# Pairing a minibinder with a strand of a bacterial heme-binding protein

The target was a heme-binding protein from a Dehalococcoidia bacterium, possibly one domain of a longer chain. Its binding site centered on an exposed β-strand, with helices and loops on either side. The structures and outcomes described here came from a computational model and remain unverified predictions.

Target sequence: MPLEYNVLELAEAQKLVDVAIDYVSKNNLPPAAIVVCDKFGEILAGARMDGCSHMYWHSAHRKAYSSAIFERDTEGLIDFWAGQERNGHKGPMDWNDTMLTTLSGGLVVCNGVGDGPYGGFAVVGGIGVSTEEPADEYRIAEVAIESLGDGFRHRRDWN

Starting 64-residue minibinder: SLDESEDSLIILIRDRDGNESYVRVAFTGEPQRVRDASGNEYEAVASRSEDGKVAYRFAIRRLN

Predicted starting complex, target first:
Amino acid sequence: MPLEYNVLELAEAQKLVDVAIDYVSKNNLPPAAIVVCDKFGEILAGARMDGCSHMYWHSAHRKAYSSAIFERDTEGLIDFWAGQERNGHKGPMDWNDTMLTTLSGGLVVCNGVGDGPYGGFAVVGGIGVSTEEPADEYRIAEVAIESLGDGFRHRRDWN
Amino acid sequence: SLDESEDSLIILIRDRDGNESYVRVAFTGEPQRVRDASGNEYEAVASRSEDGKVAYRFAIRRLN
């Protein structure tokens, strides 16, 4: 369970990484890089499997950071930026944050009670997964989050 | 950031105030307490797999 102030514990962050690696290995998927950040975007855990380029570690880090900071899966950032542009704002240019990415494979990690668009769950962090086969990334991250048990979840589609 | 050597991982920690520090975590597979130059304390763990399939894995958390 998270502490009173909605943070991932060391054991929880470690388990996210370990389960992701196990899933990749058991399913004979291409080697992956996995990064877990807290809700402030600070790294809590990570791994790079042998054969996975260091460039994928960089992208996994950016995915974890982006999902944590913007409190949504990285695919949701595409819609966010499109909305900024439609409303006439400079949006991402004004942020000038080189860590931000809209690449798929970043999932927000939630638990506890919140009042945001994520079904009332509070954001505790983000996880990013990068591999040479992008289609694998979402499920790897999803399985990791599910392994933490009751109360942990990623963003649900907004109705 | 990360940098690795044969027996340890060096992790660059950037806090929410923008301060940077480096923490060294040995590949022991066991939880350890480590400190940065500013005296901040962390609980951390790092390892590599024996079969070479995992180049590095780690978890780290600030204690104070």

At the outset, the binder's fifth strand lay alongside the target's, making backbone hydrogen bonds to the target's Leu44, Gly46 and Arg48. In each round, a script made substitutions in the best design so far, the template, and the variant was compared with it.

## The paired strand and its flanks

In round 1, predicted binding deteriorated after D15Y and K53L. The binder's Asp15 had only grazed the target's Glu42, while Lys53 made a backbone hydrogen bond to the target's Asp50. Leucine could in principle make the same bond, but the variant had no reliable pose, so the cause stayed unclear.

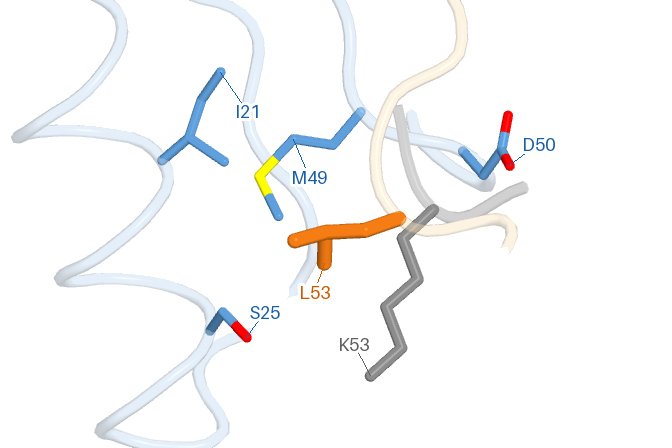
K53L near the target's Ile21, Ser25, Met49 and Asp50, with the old side chain gray, the new one orange and target residues blue. These views use one predicted model apiece and draw its polar contacts as dashes; the text follows the consensus of the predictions, so the two can differ.

In round 2, E43N and F58E greatly impaired modelled binding, and the binder could not be placed with confidence. Its Glu43 had rested on the target's Leu10, and Phe58 had covered the target's Ile43, Ala45 and Gly46. Putting a charge on that nonpolar patch was probably costly, though the two substitutions were not separated.

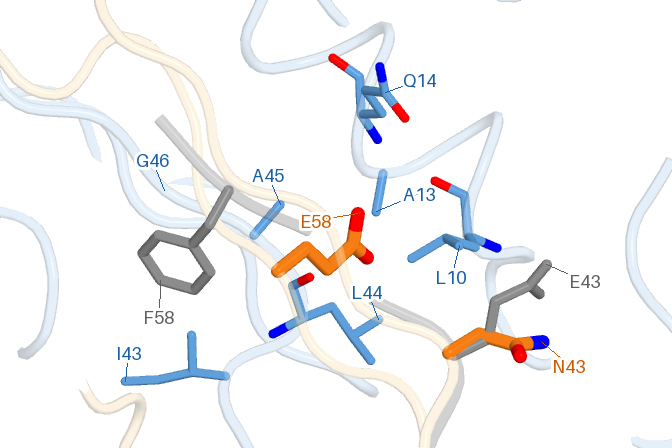
F58E and E43N, laid onto the earlier pose, with the target's Leu10, Ile43, Ala45 and Gly46.

Round 3's S49D and Y56F variant looked like a far better binder in the model, and it became the template. Binder position 49 made no lasting contact before or after. Phe56 kept the tyrosine's packing on the target's Ala47, Arg48 and Trp57, along with its backbone bond. Elsewhere, the binder's Ile13 and Arg14 reached the target's Glu42 and Met99, respectively, while Ala59 and Arg61 lost some packing. Shedding a hydroxyl may have suited the largely nonpolar site, but the contacts did not explain so large a gain.

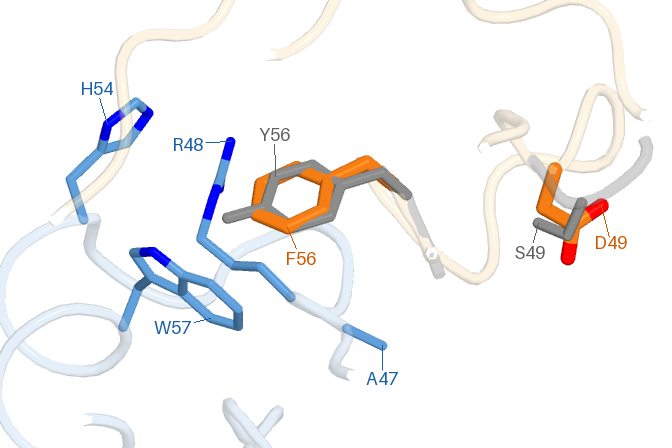
Y56F and S49D, with the target's Ala47, Arg48, His54 and Trp57.

In round 4, F56N and R61F strongly disfavored predicted binding and left no trustworthy pose. The binder's Arg61 had only brushed the target's Leu10. Position 56 was the likelier culprit, since a small, polar asparagine could hardly replace a ring against the target's Trp57.

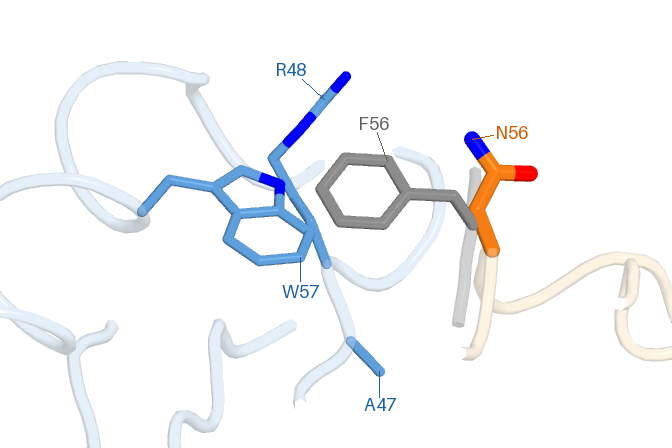
F56N beside the target's Ala47, Arg48 and Trp57.

## Around the target's Glu42 and Trp57

Computed binding fell sharply after R16E and R62Y in round 5, with no dependable pose. The binder's Arg16 had packed on the target's Phe40, and Arg62 had formed a salt bridge with the target's Glu42. Removing both positive charges and adding a negative one likely clashed with this acidic loop.

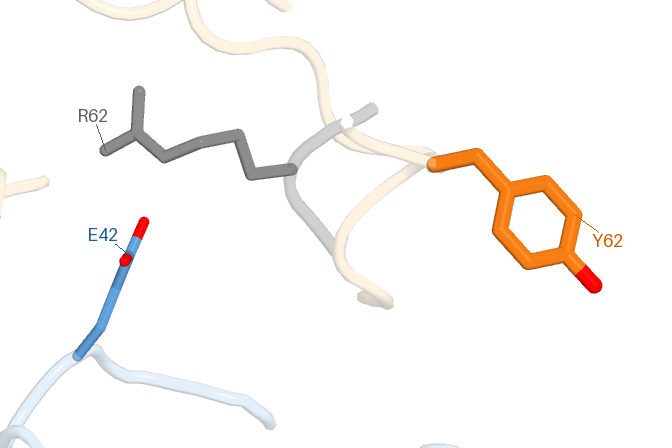
R62Y, laid onto the earlier pose, near the target's Glu42.

Swapped into the template in round 6, L2V and R62F severely weakened predicted binding, and the pose was again uncertain. The binder's Leu2 had lain against the target's Trp57, which a shorter valine might not reach. Phenylalanine at 62, like tyrosine, could not pair with the charge of the target's Glu42.

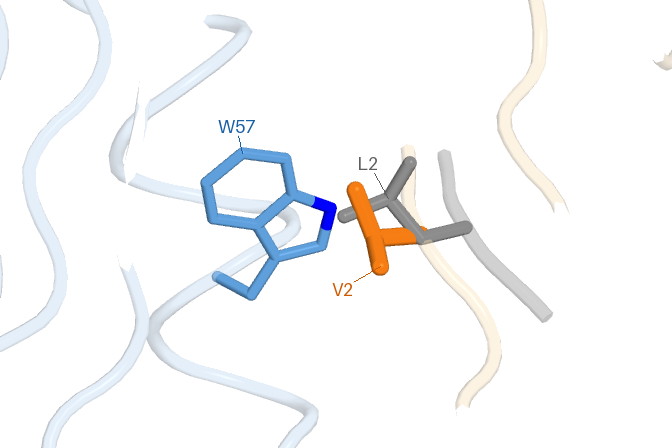
L2V, laid onto the earlier pose, near the target's Trp57.

Round 7's L2Y and L12P variant was predicted to be a better binder and was carried forward. The binder's Tyr2 left the target's Trp57 and only skimmed His54. Pro12, however, packed on the target's Trp57 and His61, whereas Leu12 had made only glancing contacts. Proline's ring often sits well on aromatic faces, which may have helped. The binder's Arg16 also gained a salt bridge to the target's Glu42, as Ile13 lost contact there.

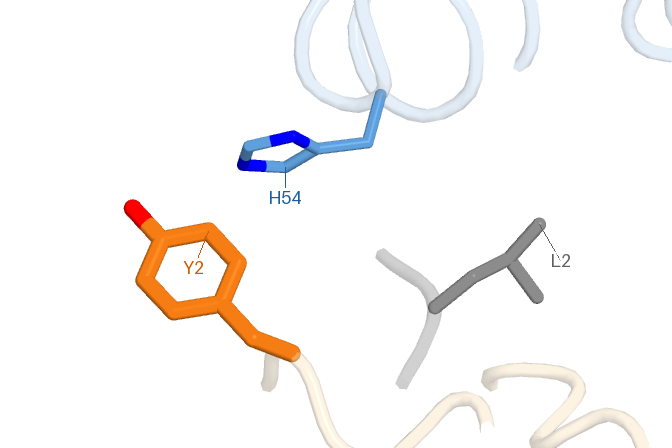
L2Y near the target's His54, with the old binder laid onto the new pose.

## The loop leading into the fifth strand

In round 8, P12L and K53R disfavored modelled binding. The binder's Arg53 kept the backbone bond to the target's Asp50 and added a salt bridge to Asp22. But restoring Leu12 gave up the packing on the target's Trp57 and His61, and the binder's Phe56 slipped off the target's Ala47. Those losses apparently outweighed the new charge pair.

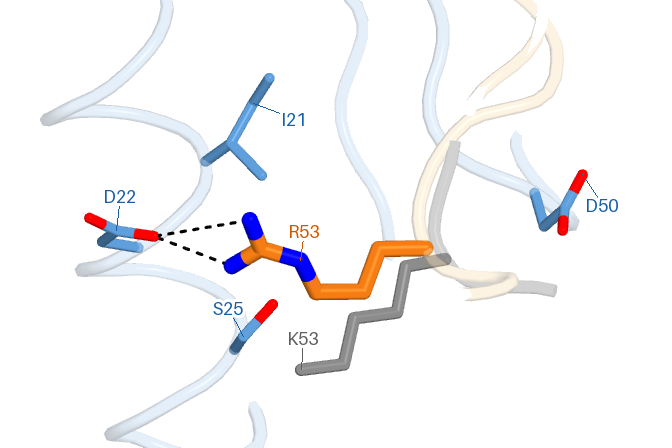
K53R with the target's Ile21, Asp22, Ser25 and Asp50.

Predicted binding improved after E20D and K53R in round 9, and this variant became the template. The binder's Arg53 again reached the target's Asp22, this time with Pro12 in place. Asp20, like the glutamate before it, hardly met the target's Thr98, but the binder's Arg14 gained a hydrogen bond to that residue. Either substitution could have contributed, and the contrast with round 8 suggested that the proline mattered.

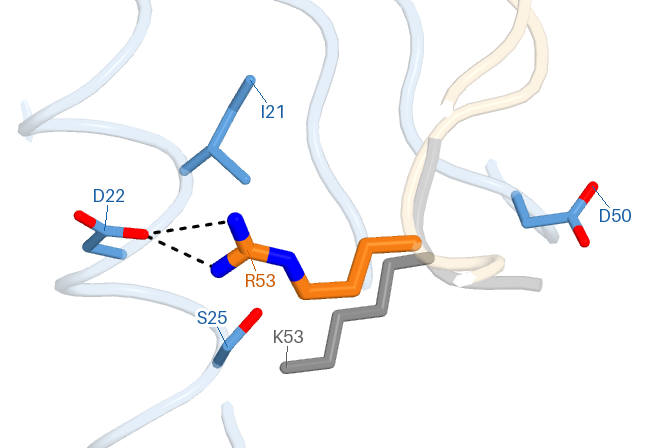
K53R among the target's Ile21, Asp22, Ser25 and Asp50.

In round 10, A55Y and R61M greatly impaired computed binding. The binder's Tyr55 kept the alanine's contacts with the target's Arg48 and spread onto Met49 and Asp50, while Met61 stayed as marginal as Arg61. The binder's Arg14 lost its bond to the target's Thr98, but that hardly explained the size of the drop. A larger footprint was no guarantee of a better design.

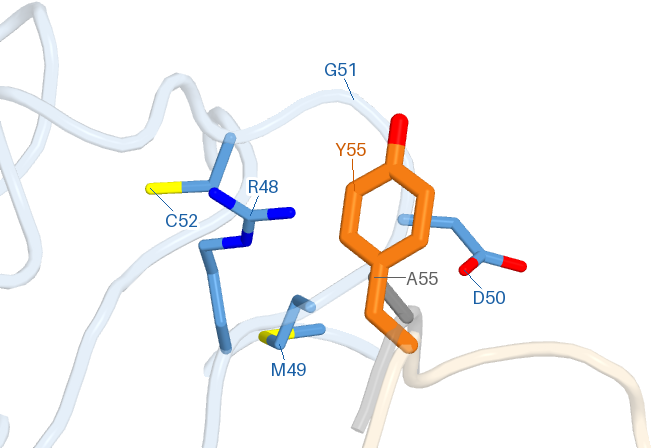
A55Y beside the target's Arg48, Met49 and Asp50.

## The fifth strand and the ends of the chain

Round 11's F58N and A59F variant looked like a far worse binder in the model and had no credible pose. Asparagine removed the ring that covered the target's Ile43, Ala45, Gly46 and Trp57. The binder's Ala59 had fitted against the target's Leu10 and Gln14, where phenylalanine may have been too bulky.

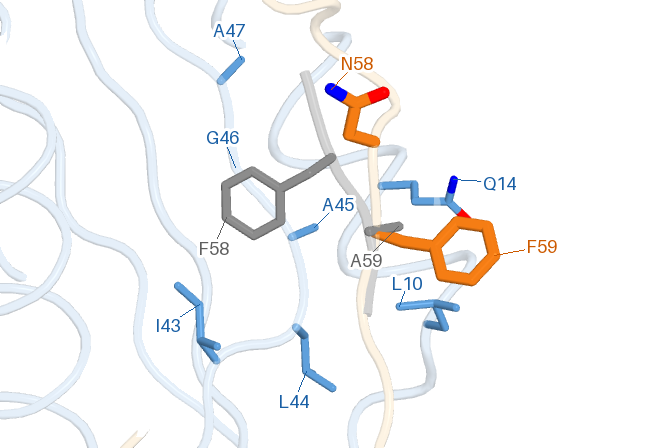
F58N and A59F, laid onto the earlier pose, with the target's Leu10, Gln14, Ile43, Ala45 and Gly46.

In round 12, S1R and R62G weighed heavily against predicted binding. The binder's Ser1 had been at the fringe of the target's His54 and His58, and Arg1 found no stable partner. Gly62 gave up the salt bridge to the target's Glu42, and the binder's Ile11 and Pro12 lost their packing, though other contacts formed. Each replacement of Arg62 had now accompanied a large loss, suggesting that its charge mattered.

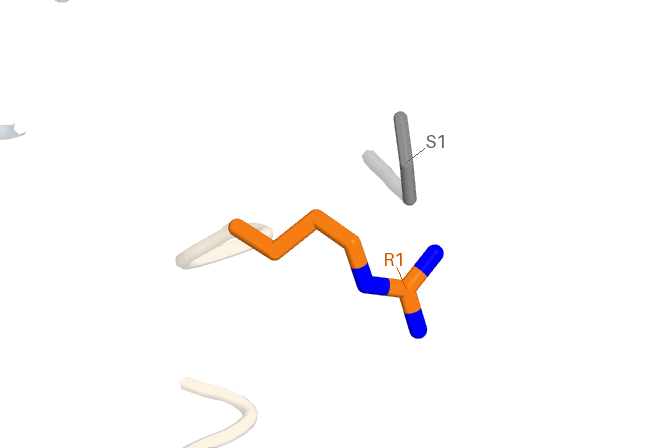
S1R, with the old binder laid onto the new pose and no target residue close enough to draw.

Modelled binding deteriorated steeply after R16E and F56L in round 13, and no reliable pose emerged. In the template, the binder's Arg16 formed salt bridges with the target's Asp38 and Glu42, both of which glutamate would be expected to repel. Leu56 remained nonpolar but lacked a flat ring for the target's Trp57.

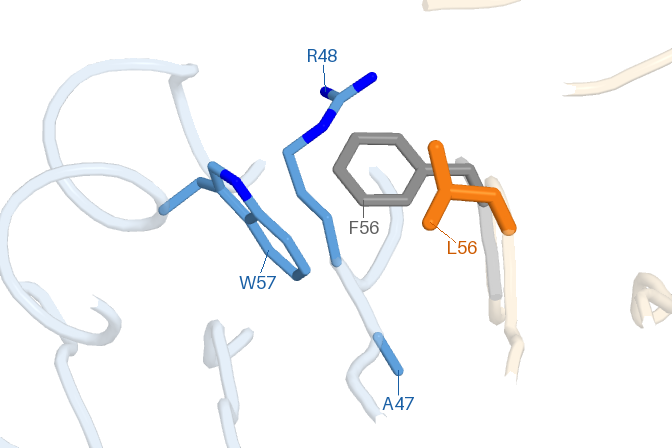
F56L beside the target's Ala47, Arg48 and Trp57.

In round 14, Y2H and D15K reduced predicted binding. Both binder positions went from faint contact to none that persisted. Their effect may have been indirect, since the binder's Arg14 lost its bond to the target's Thr98, and Arg16 lost its salt bridge to the target's Asp38 and a backbone hydrogen bond to Glu42.

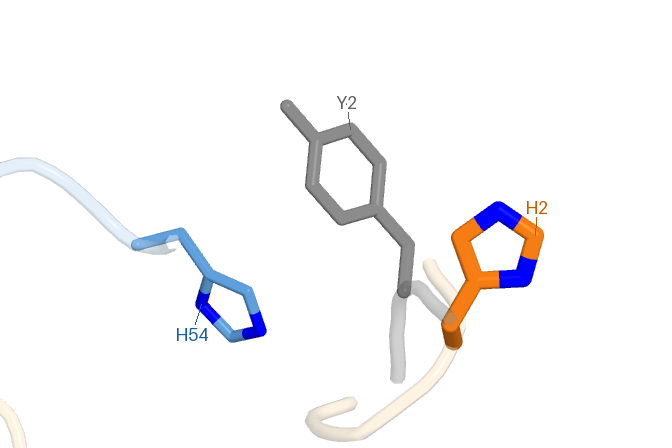
Y2H near the target's His54.

Round 15's I60G and R61V variant was modelled as a much poorer binder, with an unresolved pose. The binder's Ile60 had packed on the target's Ile43 and Leu44 and paired with the Leu44 backbone. Glycine offered no side chain and probably loosened the strand, while Arg61 had little contact to lose.

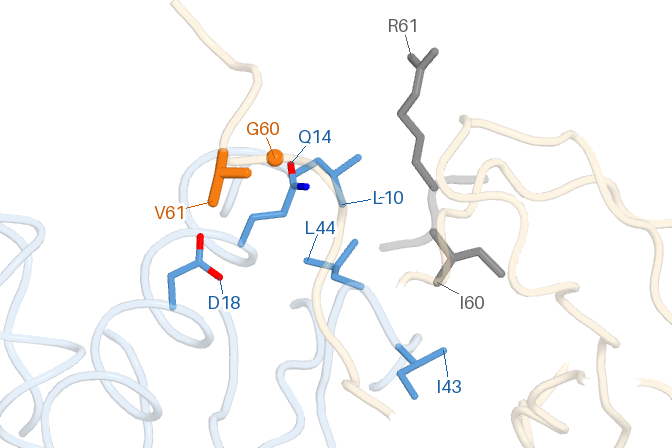
I60G and R61V, laid onto the earlier pose, with the target's Leu10, Gln14, Ile43 and Leu44.

## The first strand and the target's aromatic residues

In round 16, P12I and F56Y strongly disfavored computed binding, and the binder could not be confidently docked. Both original residues had packed on the target's Trp57. The result agreed with earlier hints that proline suited position 12 and that a hydroxyl was unwelcome at 56, without isolating either.

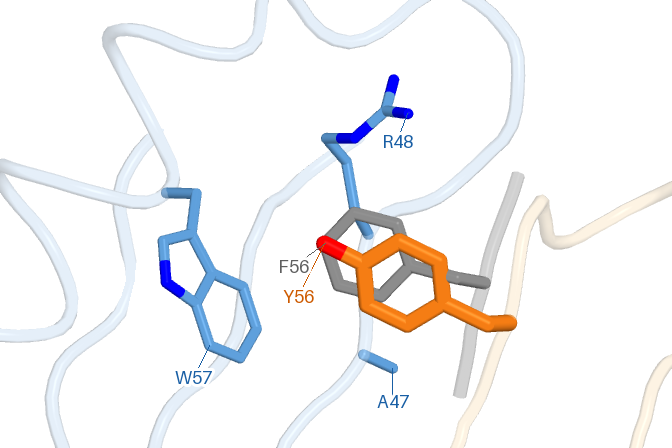
F56Y beside the target's Ala47, Arg48 and Trp57.

Predicted binding was far weaker after I11Q and R14Y in round 17. The binder's Gln11 still lay on the target's Ile43 and added hydrogen bonds to Trp57 and His61, but Pro12 lost its hold on those rings. Tyr14 preserved the arginine's packing on the target's Tyr65 and Met99, yet lost the salt bridge to Asp97 and the hydrogen bonds to Tyr65 and Thr98. Packing alone seemed insufficient there.

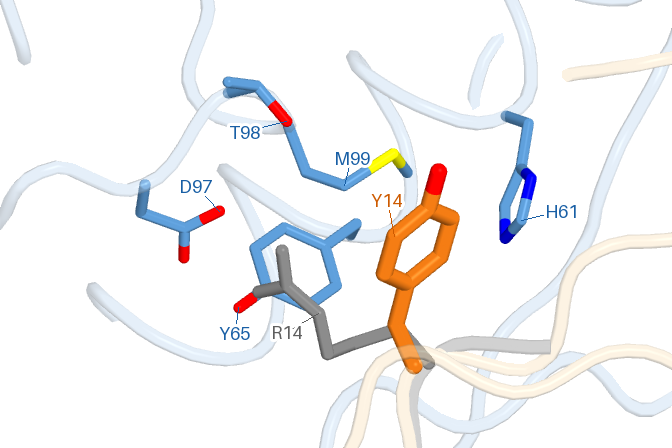
R14Y with the target's His61, Tyr65, Asp97, Thr98 and Met99.

In round 18, S1V and R14G greatly impaired modelled binding. Neither new residue held a contact, so all of Arg14's interactions disappeared. The binder's Pro12 left the target's Trp57, and Arg16 lost the target's Asp38. The binder's Tyr2 moved onto the target's Trp57, His58 and His61, evidently without making up the difference.

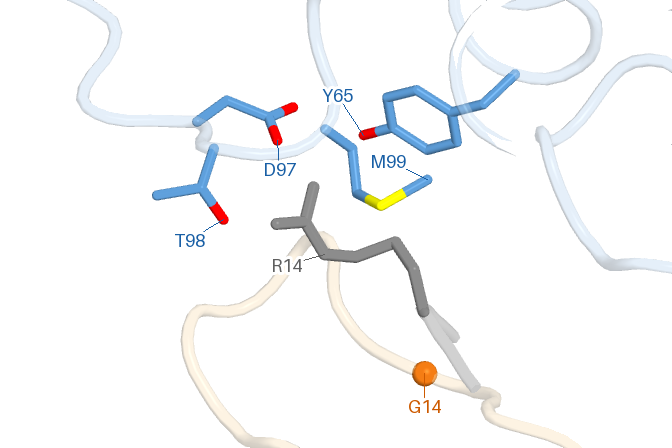
R14G with the target's Tyr65, Asp97, Thr98 and Met99.

Round 19's Y2F and R14E variant looked like a far worse binder in the prediction. The binder's Phe2 packed on the target's Ile43 and Trp57, while Ile11 and Pro12 lost their contacts. Glu14 kept none of the arginine's partners and sat near the target's Glu42, a likely source of repulsion.

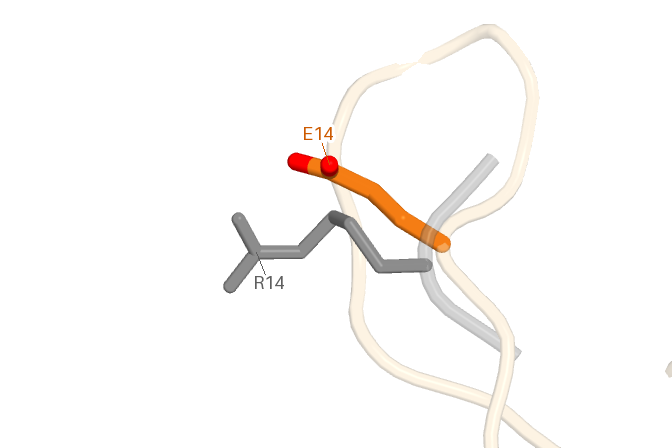
R14E, with the old binder laid onto the new pose and no target residue close enough to draw.

## The whole interface

The best design came from round 9 and carried L2Y, L12P, E20D, S49D, K53R and Y56F. It was predicted to bind far better than the starting design, with a confidently modelled interface.

Final sequence: SYDESEDSLIIPIRDRDGNDSYVRVAFTGEPQRVRDASGNEYEAVASRDEDGRVAFRFAIRRLN

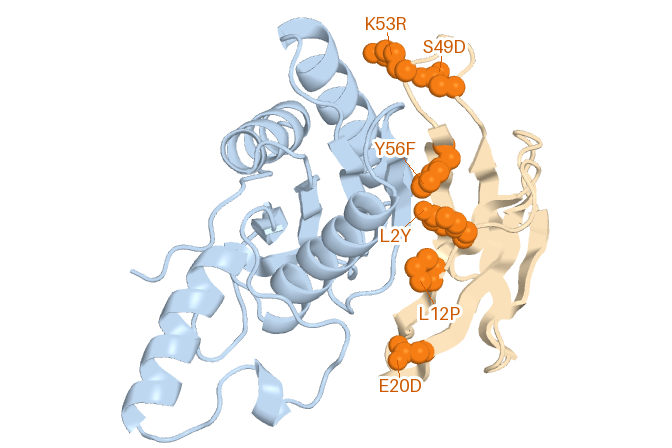
The final complex, with the target pale blue, the binder pale orange and side chains that differ from the start as orange spheres.

Because substitutions came in pairs, the lessons for single positions are inferences. The predictions favored a binder strand paired with the target's Leu44, Gly46 and Arg48 and lined with nonpolar side chains: phenylalanine at 56 and 58, isoleucine at 60, and small alanines at 55 and 59. Beside it, the binder's Ile11 covered the target's Ile43, and Pro12 fitted the target's Trp57 and His61.

Around that core, the predictions favored arginines facing the target's acidic residues. Binder position 14 met Asp97, 16 met Asp38 and Glu42, 62 met Glu42, and 53 met Asp22. Arg57, which was never varied, met the target's Asp18.

The changes to avoid, according to the model, were polar residues at 56 or 58, added bulk at 55 or 59, glycine at 60, and any loss or reversal of charge at 14, 16 or 62. New contacts elsewhere did not compensate in variants where Pro12 came away from the target's aromatic rings.